Mutating a minibinder against a Micromonosporaceae polyketide cyclase/dehydrase

The target is a polyketide cyclase/dehydrase from Micromonosporaceae.

Target sequence: MPKVSVSTVTKASPEQIWQVLADPARTPEWNAMHQGFTGDVPATLTEGAQYKQKVKLMGMPADMAWKVVTADGTTLEQAGDGPMGVKAKNRFELTPAEGGTQITYDMEFLGPALNGPMAAMLEKQAGPAAKQALDKLTGLVE

Starting binder sequence: SLFDEPFTAEDVSDELVDAAMEVLREYEELATTPAATRRLAERLARRVEREYRDDERERRFMLAAVEFGKLVMLAKFQ

A model of the two together, with the target as the first chain:
Amino acid sequence: MPKVSVSTVTKASPEQIWQVLADPARTPEWNAMHQGFTGDVPATLTEGAQYKQKVKLMGMPADMAWKVVTADGTTLEQAGDGPMGVKAKNRFELTPAEGGTQITYDMEFLGPALNGPMAAMLEKQAGPAAKQALDKLTGLVE
Amino acid sequence: SLFDEPFTAEDVSDELVDAAMEVLREYEELATTPAATRRLAERLARRVEREYRDDERERRFMLAAVEFGKLVMLAKFQ
Repeated sequence: MPKVSVSTVTKASPEQIWQVLADPARTPEWNAMHQGFTGDVPATLTEGAQYKQKVKLMGMPADMAWKVVTADGTTLEQAGDGPMGVKAKNRFELTPAEGGTQITYDMEFLGPALNGPMAAMLEKQAGPAAKQALDKLTGLVE
Repeated sequence: SLFDEPFTAEDVSDELVDAAMEVLREYEELATTPAATRRLAERLARRVEREYRDDERERRFMLAAVEFGKLVMLAKFQ
């Protein structure tokens, strides 16, 4: 089961970070894996919200259907369904750190085709993409 | 055995990932129908068998990329 976890520290407050994270209109500004939303998108990501997103990872587009599981101002967790029986989880966690706020970005994937070699490839591609997303996110809030 | 060890991200070179990405791009460019997708997969598999004949782990990795690309593209036609 492929898993990615990256983190960074920013001087921005959790509130400043949250305003970007929970705003789907801002997602294209920082997350290069994002390719677009399909259909209605909530104005802000709140618990129980559902929306559809096209993502691109490993050069391949995937249509994801997301449900916001947690959105409490410091944790944003979403569970998603994708093509070919793929399930995904994304989690952002904002915690205190020396120098400001630590942002932890976790991604987890499960699917019949994501075993063995392709799991390794996914992890190798998703790690740098997630780190780039965090770096761009900190650039927006600092 | 050592030959049955799972792949990890640390075990896969950047060069091998780049080669697999090229395979996946060929699908995106050329797999316009289910039949074309299956023919492309067969061609890519033969190329991988030839080009990686001396390294079983790299060959297994690349064949998995060929199969993955095929499955992803075929799912789009459903």

Every structure and effect here comes from comparing computer predictions of the complex, and none is measured.

1. How does D14→L affect the starting binder's affinity? Result: No discernible effect is predicted. In the binder's first helix, D14 forms a salt bridge with target K124. Leucine gives up the charge pairing but still rests against that lysine, suggesting the bridge is dispensable. The starting design remains the baseline.

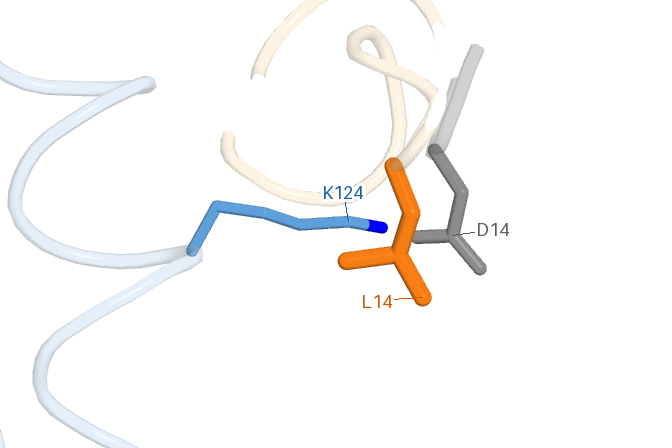
D14→L beside target K124, with the old side chain in gray, the new one in orange and the target in blue. These views use one predicted model apiece and draw its polar contacts as dashes; only those that persist from model to model count as bonds in the text.

2. Is A20→G likely to make the binder stickier? Result: No, predicted binding is about the same. A20, in helix 1, sits against target M121, which glycine hardly reaches. The alanine's methyl group seems to contribute little, and the baseline stays.

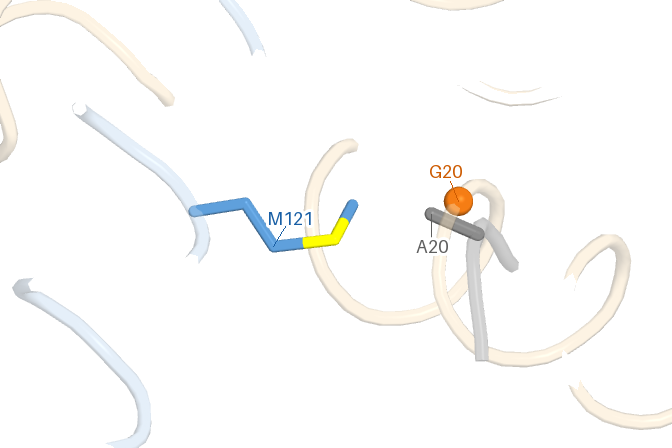
A20→G beside target M121.

3. Is E28→L/A65→E positive, negative or null for affinity? Result: Strongly negative, by prediction. In the baseline, E28 in helix 1 pairs with target K56, and A65 in helix 3 touches target M118. The mutant cannot be placed reliably on the target and is dropped. Burying a charge against methionine could be costly, though this pair alone cannot assign blame.

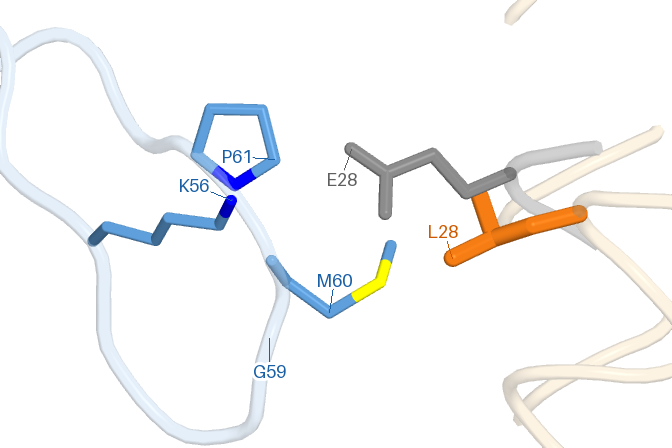
E28→L with target K56, M60 and P61.

4. What does A9→S do to affinity? Result: Computed affinity hardly moves. This binder loop residue lies against target E123 and K124. Serine keeps those contacts, and a backbone hydrogen bond to target K124 appears, but with no evident benefit. Alanine stays.

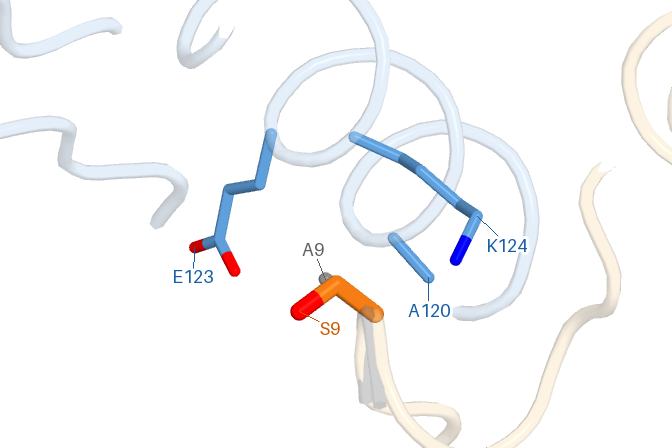
A9→S with target A120, E123 and K124.

5. Should M21→A tighten the binder's grip? Result: No, it is expected to be unchanged. M21 reaches from helix 1 to target M58 and M121, whereas alanine only grazes target M121 and Q125. The contacts do not explain why losing this packing costs so little. The baseline stands.

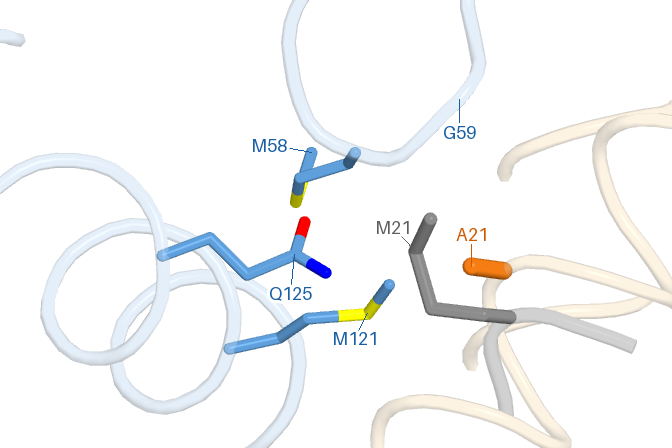
M21→A with target M58, M121 and Q125.

6. Does E28→L alone rate as positive, negative or null? Result: Positive for predicted affinity. Helix 1 trades its salt bridge with target K56 for packing against target M60 and P61, a nonpolar patch that probably suits leucine better than glutamate. This also points to A65→E as the trouble in mutant 3. E28→L joins the baseline.

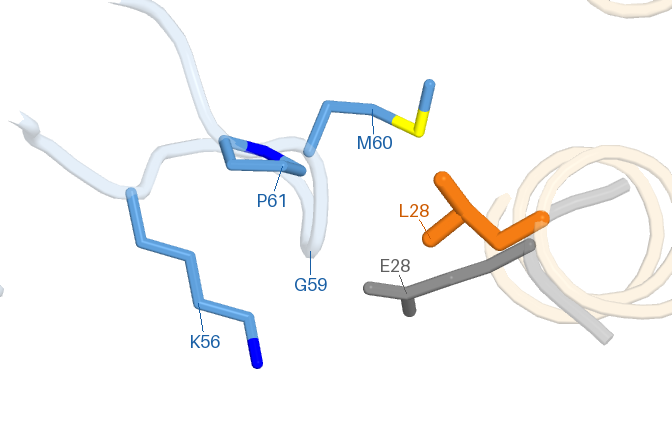
E28→L near target K56, G59, M60 and P61.

7. How does affinity respond to A9→Y/A65→F? Result: Predicted affinity falls sharply. In the binder's loop, tyrosine still touches target K124, but the backbone hydrogen bond present in the current baseline is gone. In helix 3, phenylalanine keeps target M118 and adds M121, while binder F61 loses target M118 and binder D14 loses its salt bridge. The added bulk may disturb the fit, although neither mutation is tested alone. Both are discarded.

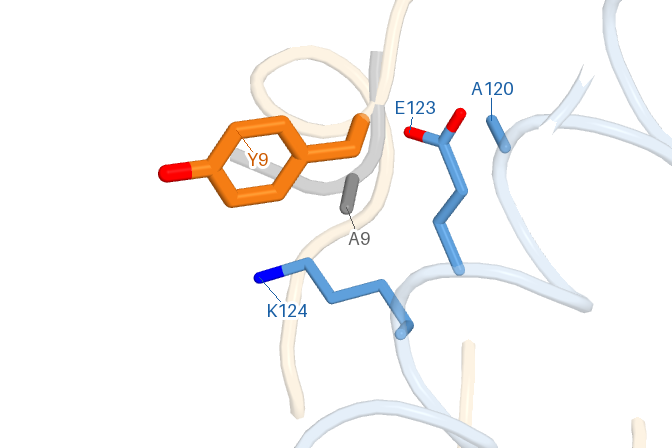
A9→Y with target A120, E123 and K124.

8. Is F61→D likely to make the binder stickier? Result: No, it is modelled as far less sticky. The F61 ring in helix 3 covers target P117, M118 and M121. With aspartate, no dependable bound arrangement emerges, plausibly because a short, charged side chain is a poor match for that greasy surface. F61 stays.

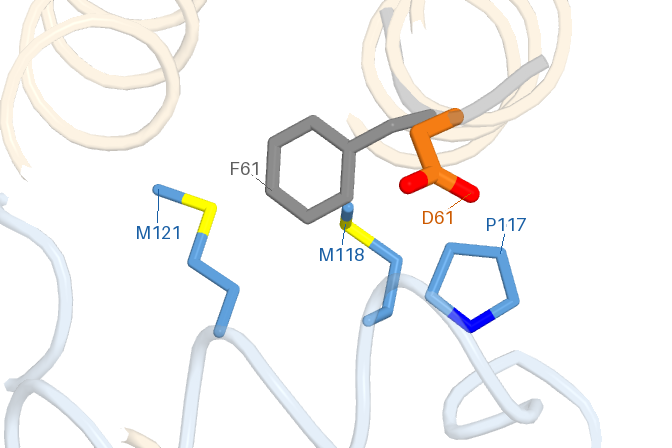
F61→D, laid onto the baseline's pose, with target P117, M118 and M121.

9. Is F68→M a positive, negative or null change? Result: Strongly negative for computed affinity. From helix 3, F68 spans target M58, A113, L114 and M118. Methionine keeps only target M58 and M118, so being hydrophobic is apparently not enough without the ring's breadth. The baseline keeps F68.

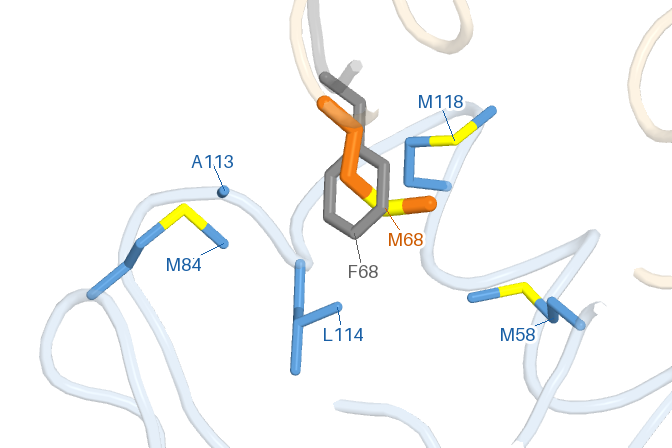
F68→M with target M58, M84, A113, L114 and M118.

10. What effect does F7→I/V72→I have? Result: Predicted affinity decreases. Binder loop position 7 still meets target P117, and position 72 in helix 3 still meets target M60 and M84. Nearby packing shifts, with binder F68 gaining target M84 and binder A75 losing it. Side-chain shape may matter even when the partners stay the same, but the two effects cannot be separated. Neither mutation is kept.

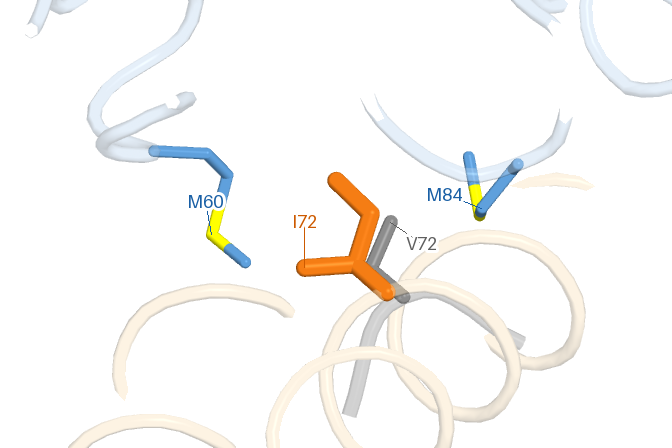
V72→I with target M60 and M84.

11. Would L24→Y/F61→Y help the binder stick? Result: No, much weaker binding is predicted. In the baseline, L24 in helix 1 touches target M60, and F61 covers target P117, M118 and M121. How the mutant would dock is uncertain. Either tyrosine might push a hydroxyl group into nonpolar surroundings, and both are set aside.

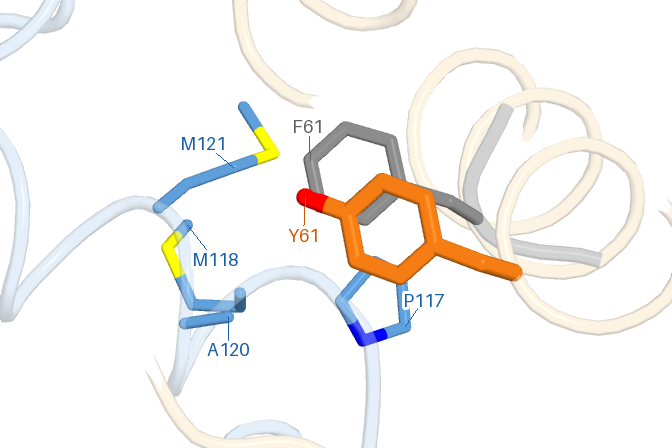
F61→Y with target P117, M118 and M121.

12. Does M21→Q count as positive, negative or null? Result: Null, according to the prediction. Glutamine keeps helix 1 in touch with target M58 and exchanges packing on target M121 for a hydrogen bond to Q125. Together with mutant 5, this suggests a tolerant position. The baseline is unchanged.

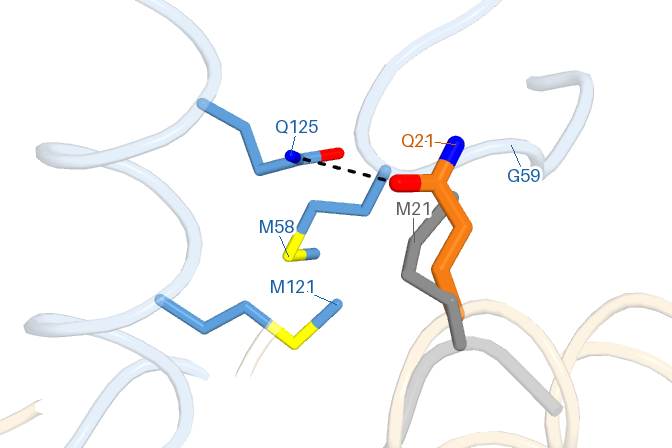
M21→Q with target M58, M121 and Q125.

13. How does A20→W affect affinity? Result: There is no discernible computed effect. Where alanine touches only target M121, tryptophan also reaches target M60 and M118 and hydrogen bonds to the backbone of M58. However, binder F61 and A65 lose target M118, and binder D14 loses its salt bridge. Gains and losses may cancel, and A20 stays.

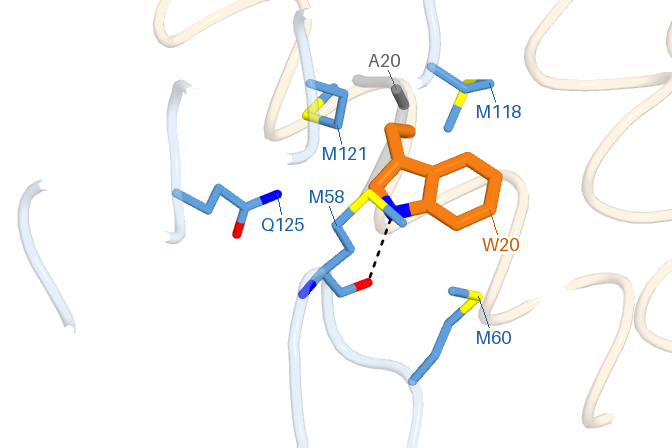
A20→W with target M58, M60, M118 and M121.

14. Is V17→E likely to make the binder stickier? Result: Yes, stickier in the prediction. V17, in helix 1, rests against target K124 and Q125. Glutamate preserves that packing while adding a salt bridge to the lysine and a hydrogen bond to the glutamine, which likely suits this polar edge better. Binder V12 also gains packing against target A120 and K124. V17→E joins E28→L in the baseline.

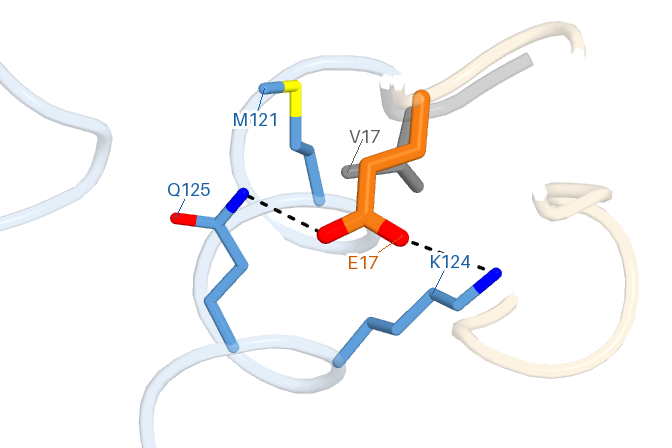
V17→E with target M121, K124 and Q125.

15. Is A20→V/A65→R positive, negative or null? Result: Strongly negative for modelled affinity. Binder A20 touches target M121, and binder A65 just brushes target M118. The mutant yields no trustworthy complex and is dropped. Since position 20 accepts both glycine and tryptophan, suspicion falls on the long, charged arginine, though it is not tested alone.

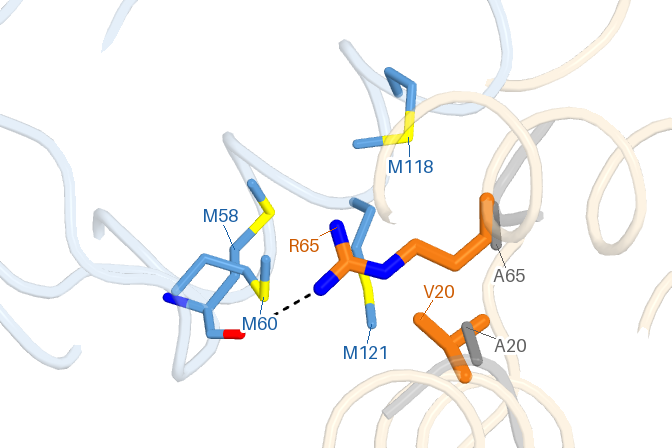
A20→V/A65→R with target M58, M60, M118 and M121.

16. What happens to affinity with F7→V? Result: It is predicted to decrease. F7, in the binder's loop, lies over target G116 and P117, whereas valine touches target P117 and A120. A flat ring probably covers the glycine and proline better than a branched side chain does, which also fits mutant 10. F7 stays.

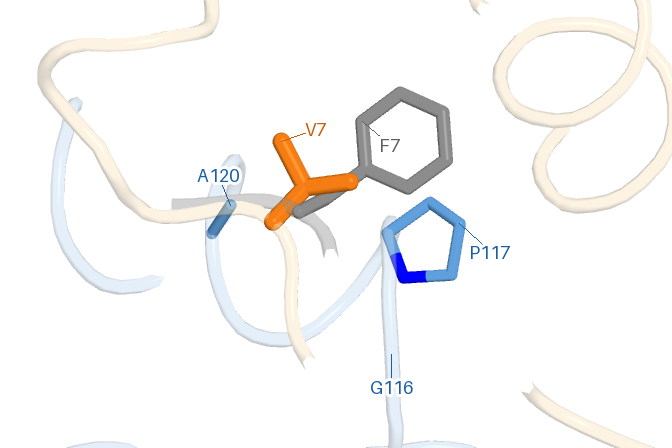
F7→V with target G116, P117 and A120.

17. Should L24→F/K76→L give a stickier binder? Result: Yes, tighter binding is predicted. In helix 1, phenylalanine keeps target M60 and adds M58. In helix 3, K76 has no lasting partner, while leucine settles against target P61. Binder E17 loses its salt bridge with target K124 but gains packing on M121. Wider nonpolar coverage is a plausible cause, though neither mutation can take sole credit. Both are carried forward.

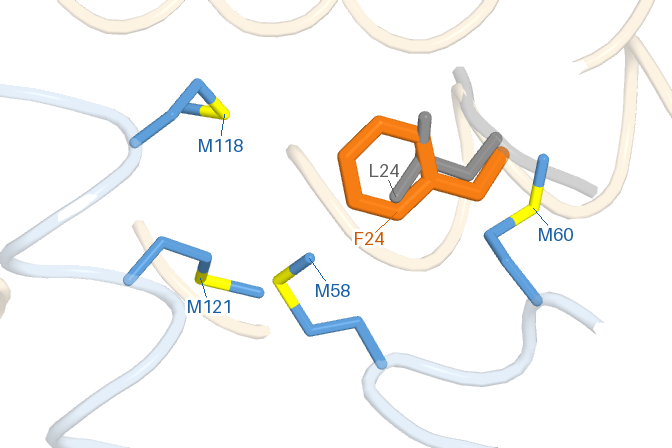
L24→F with target M58, M60, M118 and M121.

The best design overall carries V17→E/L24→F/E28→L/K76→L. Its interface is confidently modelled, and its predicted binding is far better than the starting design's.

Final binder sequence: SLFDEPFTAEDVSDELEDAAMEVFREYLELATTPAATRRLAERLARRVEREYRDDERERRFMLAAVEFGKLVMLALFQ

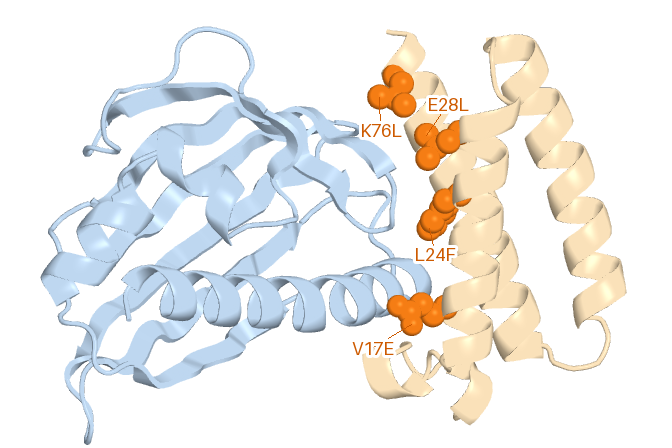
The final complex, with the target in pale blue, the binder in pale orange and the mutated side chains as orange spheres.

So what does this target want? The predictions favor broad nonpolar coverage of its methionine-rich surface, formed by target M58, M60, M84, M118 and M121. Binder F61 and F68 appear to anchor the interface, with binder F7 laying another ring over target G116 and P117. Around target M60 and P61, leucine at binder position 28 is favored, as is the F24 and L76 pair. At the polar edge, glutamate at binder position 17 suits target K124 and Q125.

Binder positions 14, 20 and 21 tolerate the single mutations tried, so a new contact need not mean a gain. The predictions argue against replacing the phenylalanines at binder positions 7, 61 and 68 or bringing charge into the nonpolar center. They also favor keeping binder A65 small, since every mutant with bulk or charge there fares far worse, although each carries a second mutation.